# A nanobody against the endoribonuclease YoeB

How do you grip a surface that is both greasy and charged? That was the problem posed by this site on YoeB from Lactobacillaceae, where hydrophobic side chains lie among charged ones, on helices beside a strand. Covering the hydrophobic groups can pay, but stripping water from a charge carries a cost.

The target: MNNWHVQAVKSARKDLKKARQSNLNRALMEIIDTLRTNPYAQTQSFEKLTPPAAGKYSRRLNSQHRVVYIIDIPSHTVTILSAWSHYE

The starting nanobody: QVQLQESGGGLVQAGGSLRLSCAASGRTYSLPNVGWFRQAPGKEREFVAAVDLSDGSTYYADSVKGRFTISRDNAKNTVFLQMNSLKPEDTAVYYCAGKALYGLTADADDYDYWGKGTQVTVSS

Predicted complex (target, then binder):
Amino acid sequence: MNNWHVQAVKSARKDLKKARQSNLNRALMEIIDTLRTNPYAQTQSFEKLTPPAAGKYSRRLNSQHRVVYIIDIPSHTVTILSAWSHYE
Amino acid sequence: QVQLQESGGGLVQAGGSLRLSCAASGRTYSLPNVGWFRQAPGKEREFVAAVDLSDGSTYYADSVKGRFTISRDNAKNTVFLQMNSLKPEDTAVYYCAGKALYGLTADADDYDYWGKGTQVTVSS
Repeated sequence: MNNWHVQAVKSARKDLKKARQSNLNRALMEIIDTLRTNPYAQTQSFEKLTPPAAGKYSRRLNSQHRVVYIIDIPSHTVTILSAWSHYE
Repeated sequence: QVQLQESGGGLVQAGGSLRLSCAASGRTYSLPNVGWFRQAPGKEREFVAAVDLSDGSTYYADSVKGRFTISRDNAKNTVFLQMNSLKPEDTAVYYCAGKALYGLTADADDYDYWGKGTQVTVSS
């Protein structure tokens, strides 16, 4: 069972609230489910971002918006760094 | 998705007790935090209590501390709200709410799933 702890940084809470209150709510919940079970799953336009040393990954909410996160293997934790941002 | 259903509401005299239940179905493994909110007629929705389903941590509104206890039965995907020493001002519709991200919070806007509510009426 690959149960990851999924959390978000404080600065991402406003974007997450916006996504939850929008037509992207279902997409966001599906991404969170994926992060809990396998944060490396090859779905939702999964991508390791450049530069690779930064250790950041993304999944798409839609064509314009992404969820960006990091994975900490020792603590089995996924931390969402940003969501629903026009330019980030 | 997750579906939440409250039960156990009813009419009780001041000083009495009630136990509310919140049963979760669907993708319950993606629901690390559950909370209770309440809303009286003409008032805004108010936080009551929350529990973290992974470690059992709890958080209570000041107005209910010492009187209400939130608990869980993870095997049955059920969260309980034991309400003791009830007062007429506790009269409200009580809502169960679920949160997909870790972190106890009193902010209703952080909750992703909501039940339909159960009426609690405390007579004086």

Numbering runs sequentially along each chain, without an antibody scheme. Every structure and effect here is a model's prediction, unverified by experiment. Each candidate was compared with the baseline, the best design up to that point.

## Asp112Trp

The complex bearing Asp112Trp, in the binder's CDR3, was predicted to be tighter than the starting one. Aspartate had lain against the target's Arg20 and Met29, forming a salt bridge with the arginine. Tryptophan gave up that bridge for a backbone hydrogen bond and extended its reach to Leu16, Leu28 and Ile32. Although the binder's Ala100 and Asp109 lost some contacts, covering this hydrophobic patch probably outweighed the cost. This became the baseline.

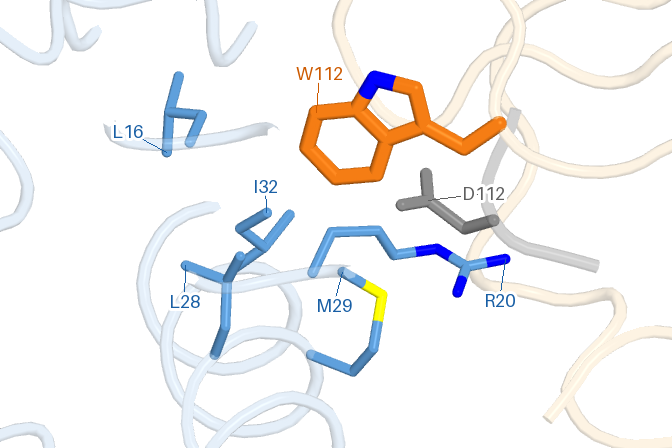
Asp112Trp beside Leu16, Arg20, Leu28, Met29 and Ile32, with the old side chain gray, the new one orange and target residues blue. The close-ups each come from a single predicted structure, whose polar contacts are dashed; the text goes by what most predictions agree on, which may be fewer bonds.

## Leu101Phe and Asp109Thr

Together, Leu101Phe and Asp109Thr in CDR3 appeared severely detrimental to predicted binding. Leucine had nestled against the target's Val6 and Ile32, while aspartate only grazed Lys17. The model could not place this candidate reliably. Perhaps the ring was too bulky, but the swaps were not separated, and both were dropped.

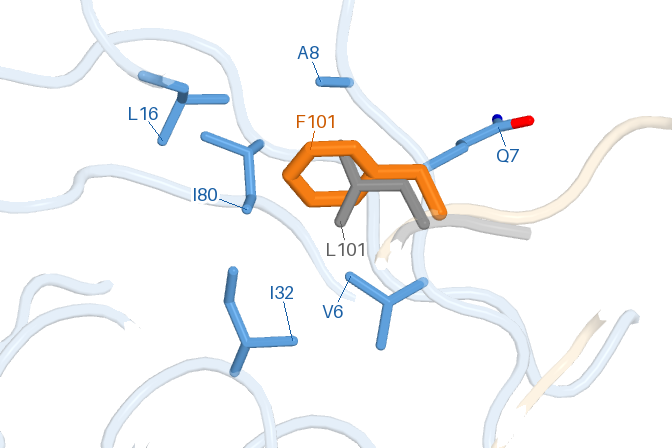
Leu101Phe with the target's Val6, Gln7, Ala8, Leu16, Ile32 and Ile80.

## Ala100Val

Relative to the baseline, Ala100Val in CDR3 made the modelled interaction stronger. Alanine had offered a backbone hydrogen bond to the target's Arg36. Valine kept it and also pressed against Met29 and Ile32, so its extra methyl groups plausibly filled space on the hydrophobic patch. The swap was carried forward.

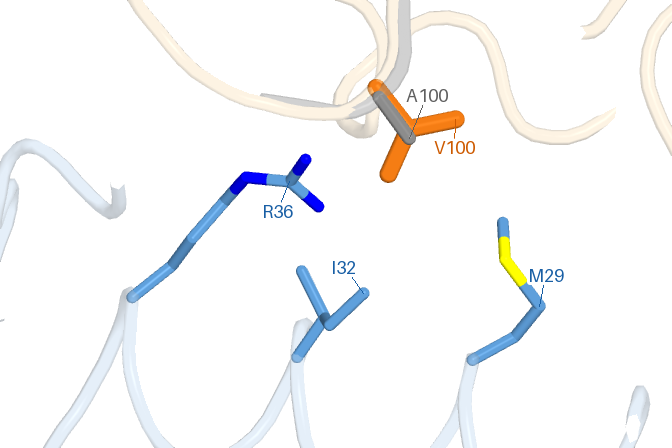
Ala100Val with the target's Met29, Ile32 and Arg36.

## Tyr102Gly

With Tyr102Gly in CDR3, the baseline was expected to remain by far the better binder. Tyrosine had rested on the target's His5 while its backbone hydrogen-bonded to that of Val6. Glycine preserved only the backbone bond. Losing the ring's contact, and perhaps loosening the loop, would explain the cost.

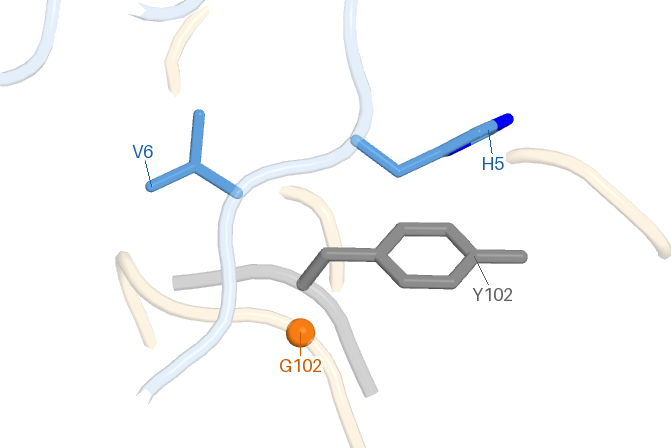
Tyr102Gly with the target's His5 and Val6.

## Pro32Ala and Asn33Ala

The complex with Pro32Ala and Asn33Ala in the binder's CDR1 was likely tighter, by prediction, than the baseline's. Position 32 only brushed the target's Arg36 before and after, and position 33 had no lasting partner. Elsewhere, the binder's Leu101 gained contact with Gln7. The loops may have settled differently, but the local contacts did not explain the gain. Both swaps joined the baseline.

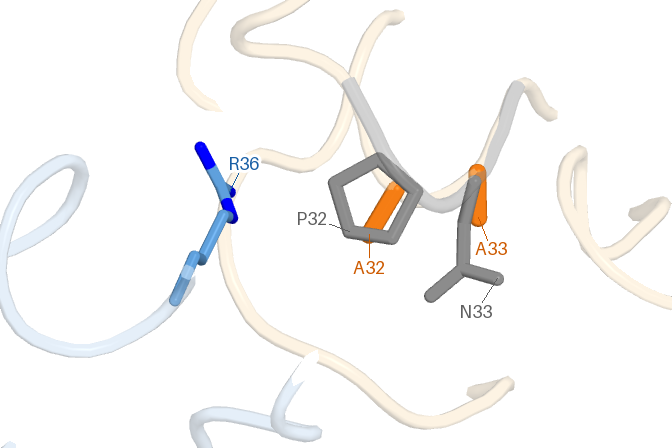
Pro32Ala and Asn33Ala with the target's Arg36.

## Arg27Lys

Arg27Lys in CDR1 appeared inconsequential for computed binding. Arginine had formed a salt bridge with the target's Asp33, whereas lysine, despite the same charge, made no persistent contact. That bridge seemed to contribute little, as is common when water competes for both charges. Arginine stayed.

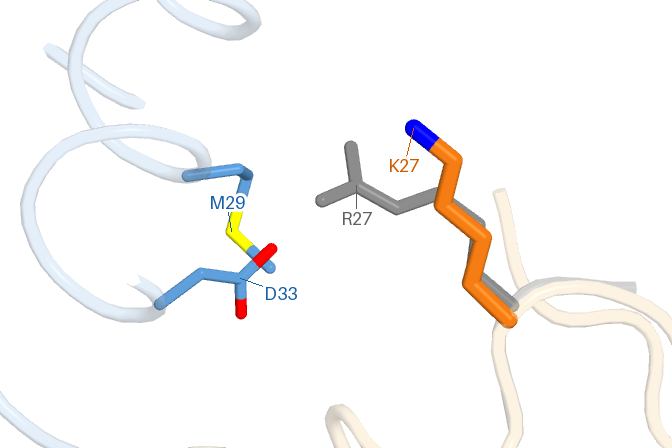
Arg27Lys with the target's Met29 and Asp33.

## Val100Pro

Against the baseline, Val100Pro in CDR3 weakened the predicted interaction. Proline retained the backbone bond to the target's Arg36 but lost valine's contacts with Met29 and Ile32. The binder's Leu101 also left Gln7, though its Ser30 gained a hydrogen bond to Asp33. Like alanine, proline apparently failed to reach the patch as valine did, so valine stayed.

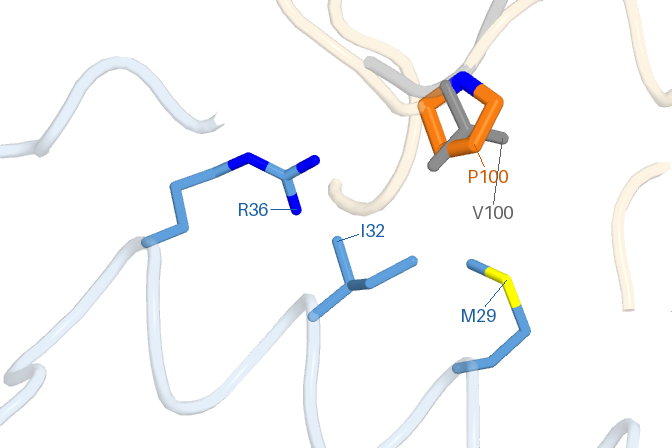
Val100Pro with the target's Met29, Ile32 and Arg36.

## Asp110His

With Asp110His in CDR3, the baseline was expected to be roughly matched. Aspartate had lain against the target's Arg13 in a salt bridge. Histidine kept the contact with a hydrogen bond instead, and the binder's Ser30 again bonded to Asp33. A polar partner may suffice here without a negative charge, but the baseline stood.

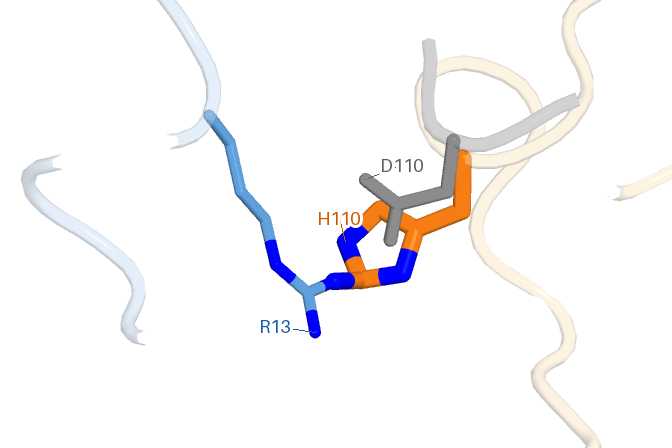
Asp110His with the target's Arg13.

## Leu101Glu

The complex bearing Leu101Glu in CDR3 was predicted to be far looser than the baseline's. Leucine had touched the target's Val6, Gln7 and Ile32; with glutamate, the model found no dependable arrangement. A carboxylate would probably lose water here without finding a compensating charge. Leucine was retained.

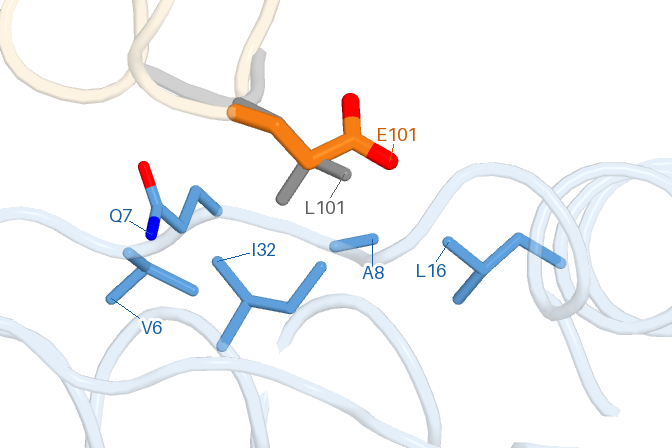
Leu101Glu with the target's Val6, Gln7, Ala8, Leu16 and Ile32.

## Ala106Ser

Ala106Ser in CDR3 appeared to make little difference to modelled binding. Neither residue held a contact with the target, so the added hydroxyl presumably had nothing to engage. The swap was not kept.

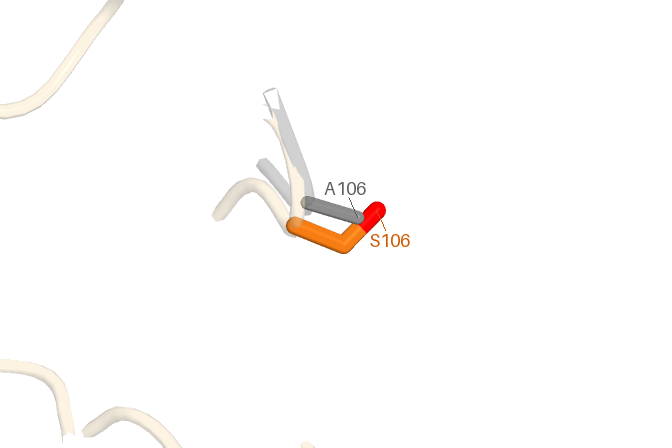
Ala106Ser, with no target residue near enough to draw.

## Tyr102Ser and Trp112Asp

Relative to the baseline, Tyr102Ser and Trp112Asp in CDR3 made the computed interaction much weaker. Serine added a hydrogen bond to the backbone of the target's Val6 but lost His5. Aspartate restored the Arg20 salt bridge while abandoning Leu28, Met29 and Ile32. The binder's Asp109 also paired with Lys17, and its Arg27 approached the like-charged Arg26 of the target. The new polar bonds seemed a poor exchange for both rings, though the blame could not be divided. Neither swap was kept.

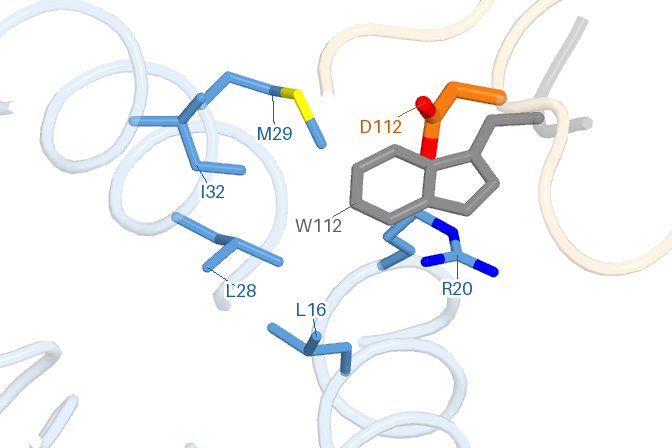
Trp112Asp with the target's Leu16, Arg20, Leu28, Met29 and Ile32.

## Tyr102Arg and Asp110Asn

With Tyr102Arg and Asp110Asn in CDR3, the baseline was predicted to remain much the better binder. Arginine kept tyrosine's contacts with the target's His5 and Val6 and added a hydrogen bond to His5. Asparagine lost the salt bridge and hardly reached Arg13. Despite polar contacts gained elsewhere, a flexible cation at 102, a weaker hold on Arg13, or both may have hurt. The pair was discarded.

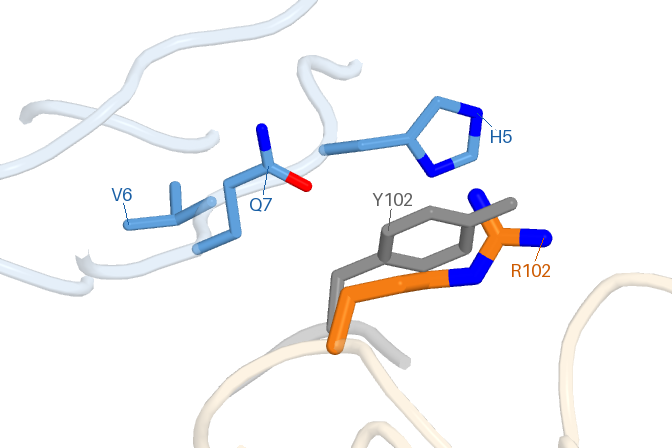
Tyr102Arg with the target's His5, Val6 and Gln7.

## Tyr102Trp

The modelled complex with Tyr102Trp in CDR3 was about as tight as the baseline's. Tryptophan lay on the target's His5, kept the backbone bond to Val6 and added a hydrogen bond to His5. One aromatic ring could apparently stand in for another, with no clear reward for the extra bond. Tyrosine stayed.

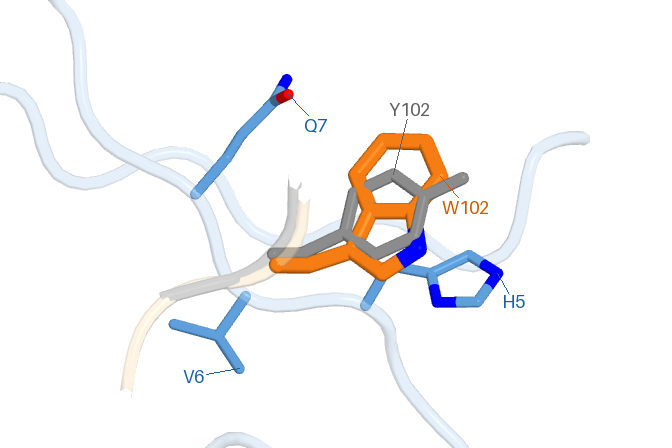
Tyr102Trp with the target's His5, Val6 and Gln7.

## Ser54Pro and Tyr113Gly

Ser54Pro in CDR2 and Tyr113Gly in CDR3 together appeared detrimental to predicted binding. Serine had skimmed the target's His5, and tyrosine its Met29. Both contacts vanished, while the binder's Tyr29 settled against Met29. Such light contacts hardly explained the loss; proline's rigidity or glycine's freedom may have disturbed a loop. Both were dropped.

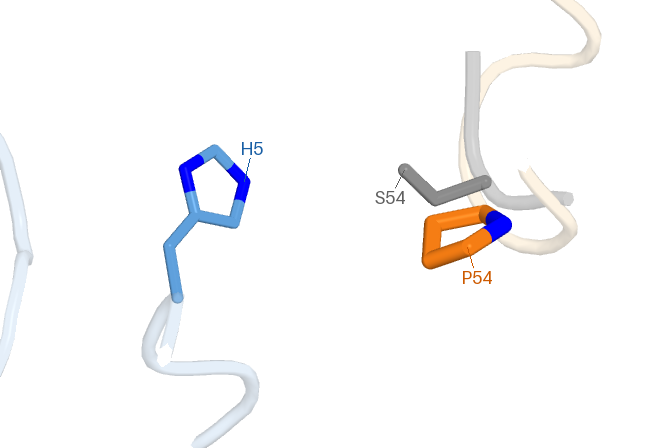
Ser54Pro with the target's His5.

## Tyr102Gln

Compared with the baseline, Tyr102Gln in CDR3 weakened the modelled interaction. Glutamine preserved the contacts with the target's His5 and Val6, hydrogen-bonded to His5 and touched Gln7, which the binder's Leu101 relinquished. Added contacts did not help, suggesting that a broad, rigid ring mattered more. Tyrosine again stayed.

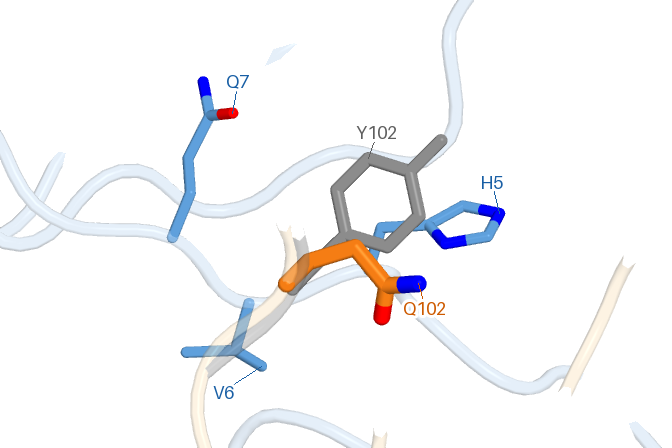
Tyr102Gln with the target's His5, Val6 and Gln7.

## Trp112Gly

With Trp112Gly in CDR3, the baseline was expected to stay far ahead as a binder. Tryptophan had covered the target's Arg20, Leu28, Met29 and Ile32. Glycine scarcely reached Arg20, and the binder's Leu101 lost Gln7. As with aspartate, the hydrophobic patch probably lacked enough cover, so tryptophan remained.

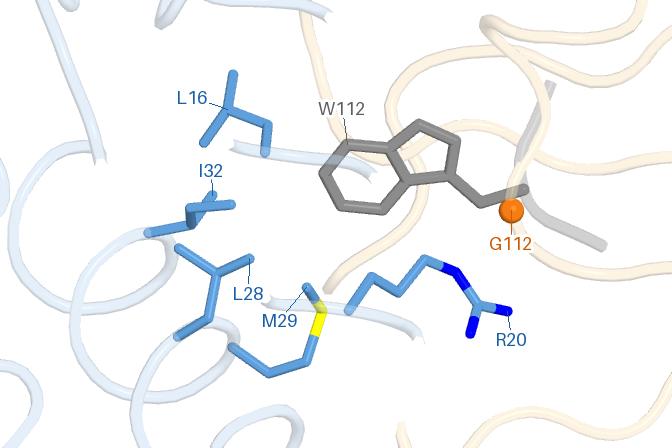
Trp112Gly with the target's Leu16, Arg20, Leu28, Met29 and Ile32.

## What this target wants

The best design combined Asp112Trp, Ala100Val, Pro32Ala and Asn33Ala. It had a confidently modelled interface and was predicted to bind far better than the start.

Its sequence: QVQLQESGGGLVQAGGSLRLSCAASGRTYSLAAVGWFRQAPGKEREFVAAVDLSDGSTYYADSVKGRFTISRDNAKNTVFLQMNSLKPEDTAVYYCAGKVLYGLTADADDYWYWGKGTQVTVSS

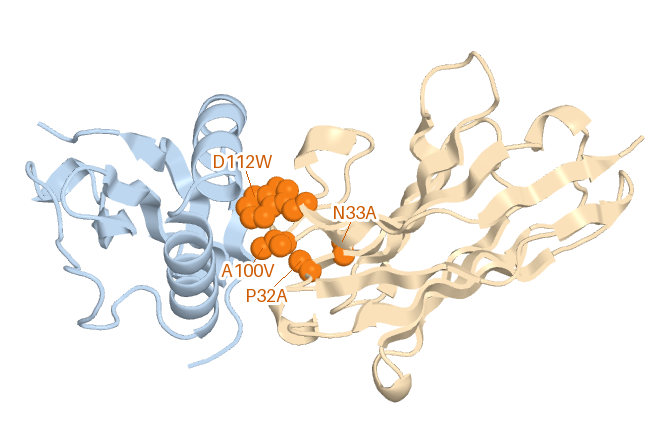
The final complex, with the target pale blue, the binder pale orange and side chains changed from the start as orange spheres.

The predictions favored a hydrophobic grip by the binder's CDR3. Position 112 wanted a large nonpolar surface, supplied by tryptophan, over the target's Arg20, Leu28, Met29 and Ile32. Position 100 favored branched valine against Met29 and Ile32, and 101 favored leucine against Val6 and Ile32. Position 102 preferred tyrosine or tryptophan on His5, with its backbone bonded to Val6. The CDR1 alanines helped as a pair, for unclear reasons.

Salt bridges seemed more negotiable: those from the binder's Arg27 and Asp110 could each be given up with little predicted change. What the predictions disfavored was an acid at 101 or 112, proline at 100, or the loss of an aromatic ring at 102 or 112, even in exchange for new polar bonds.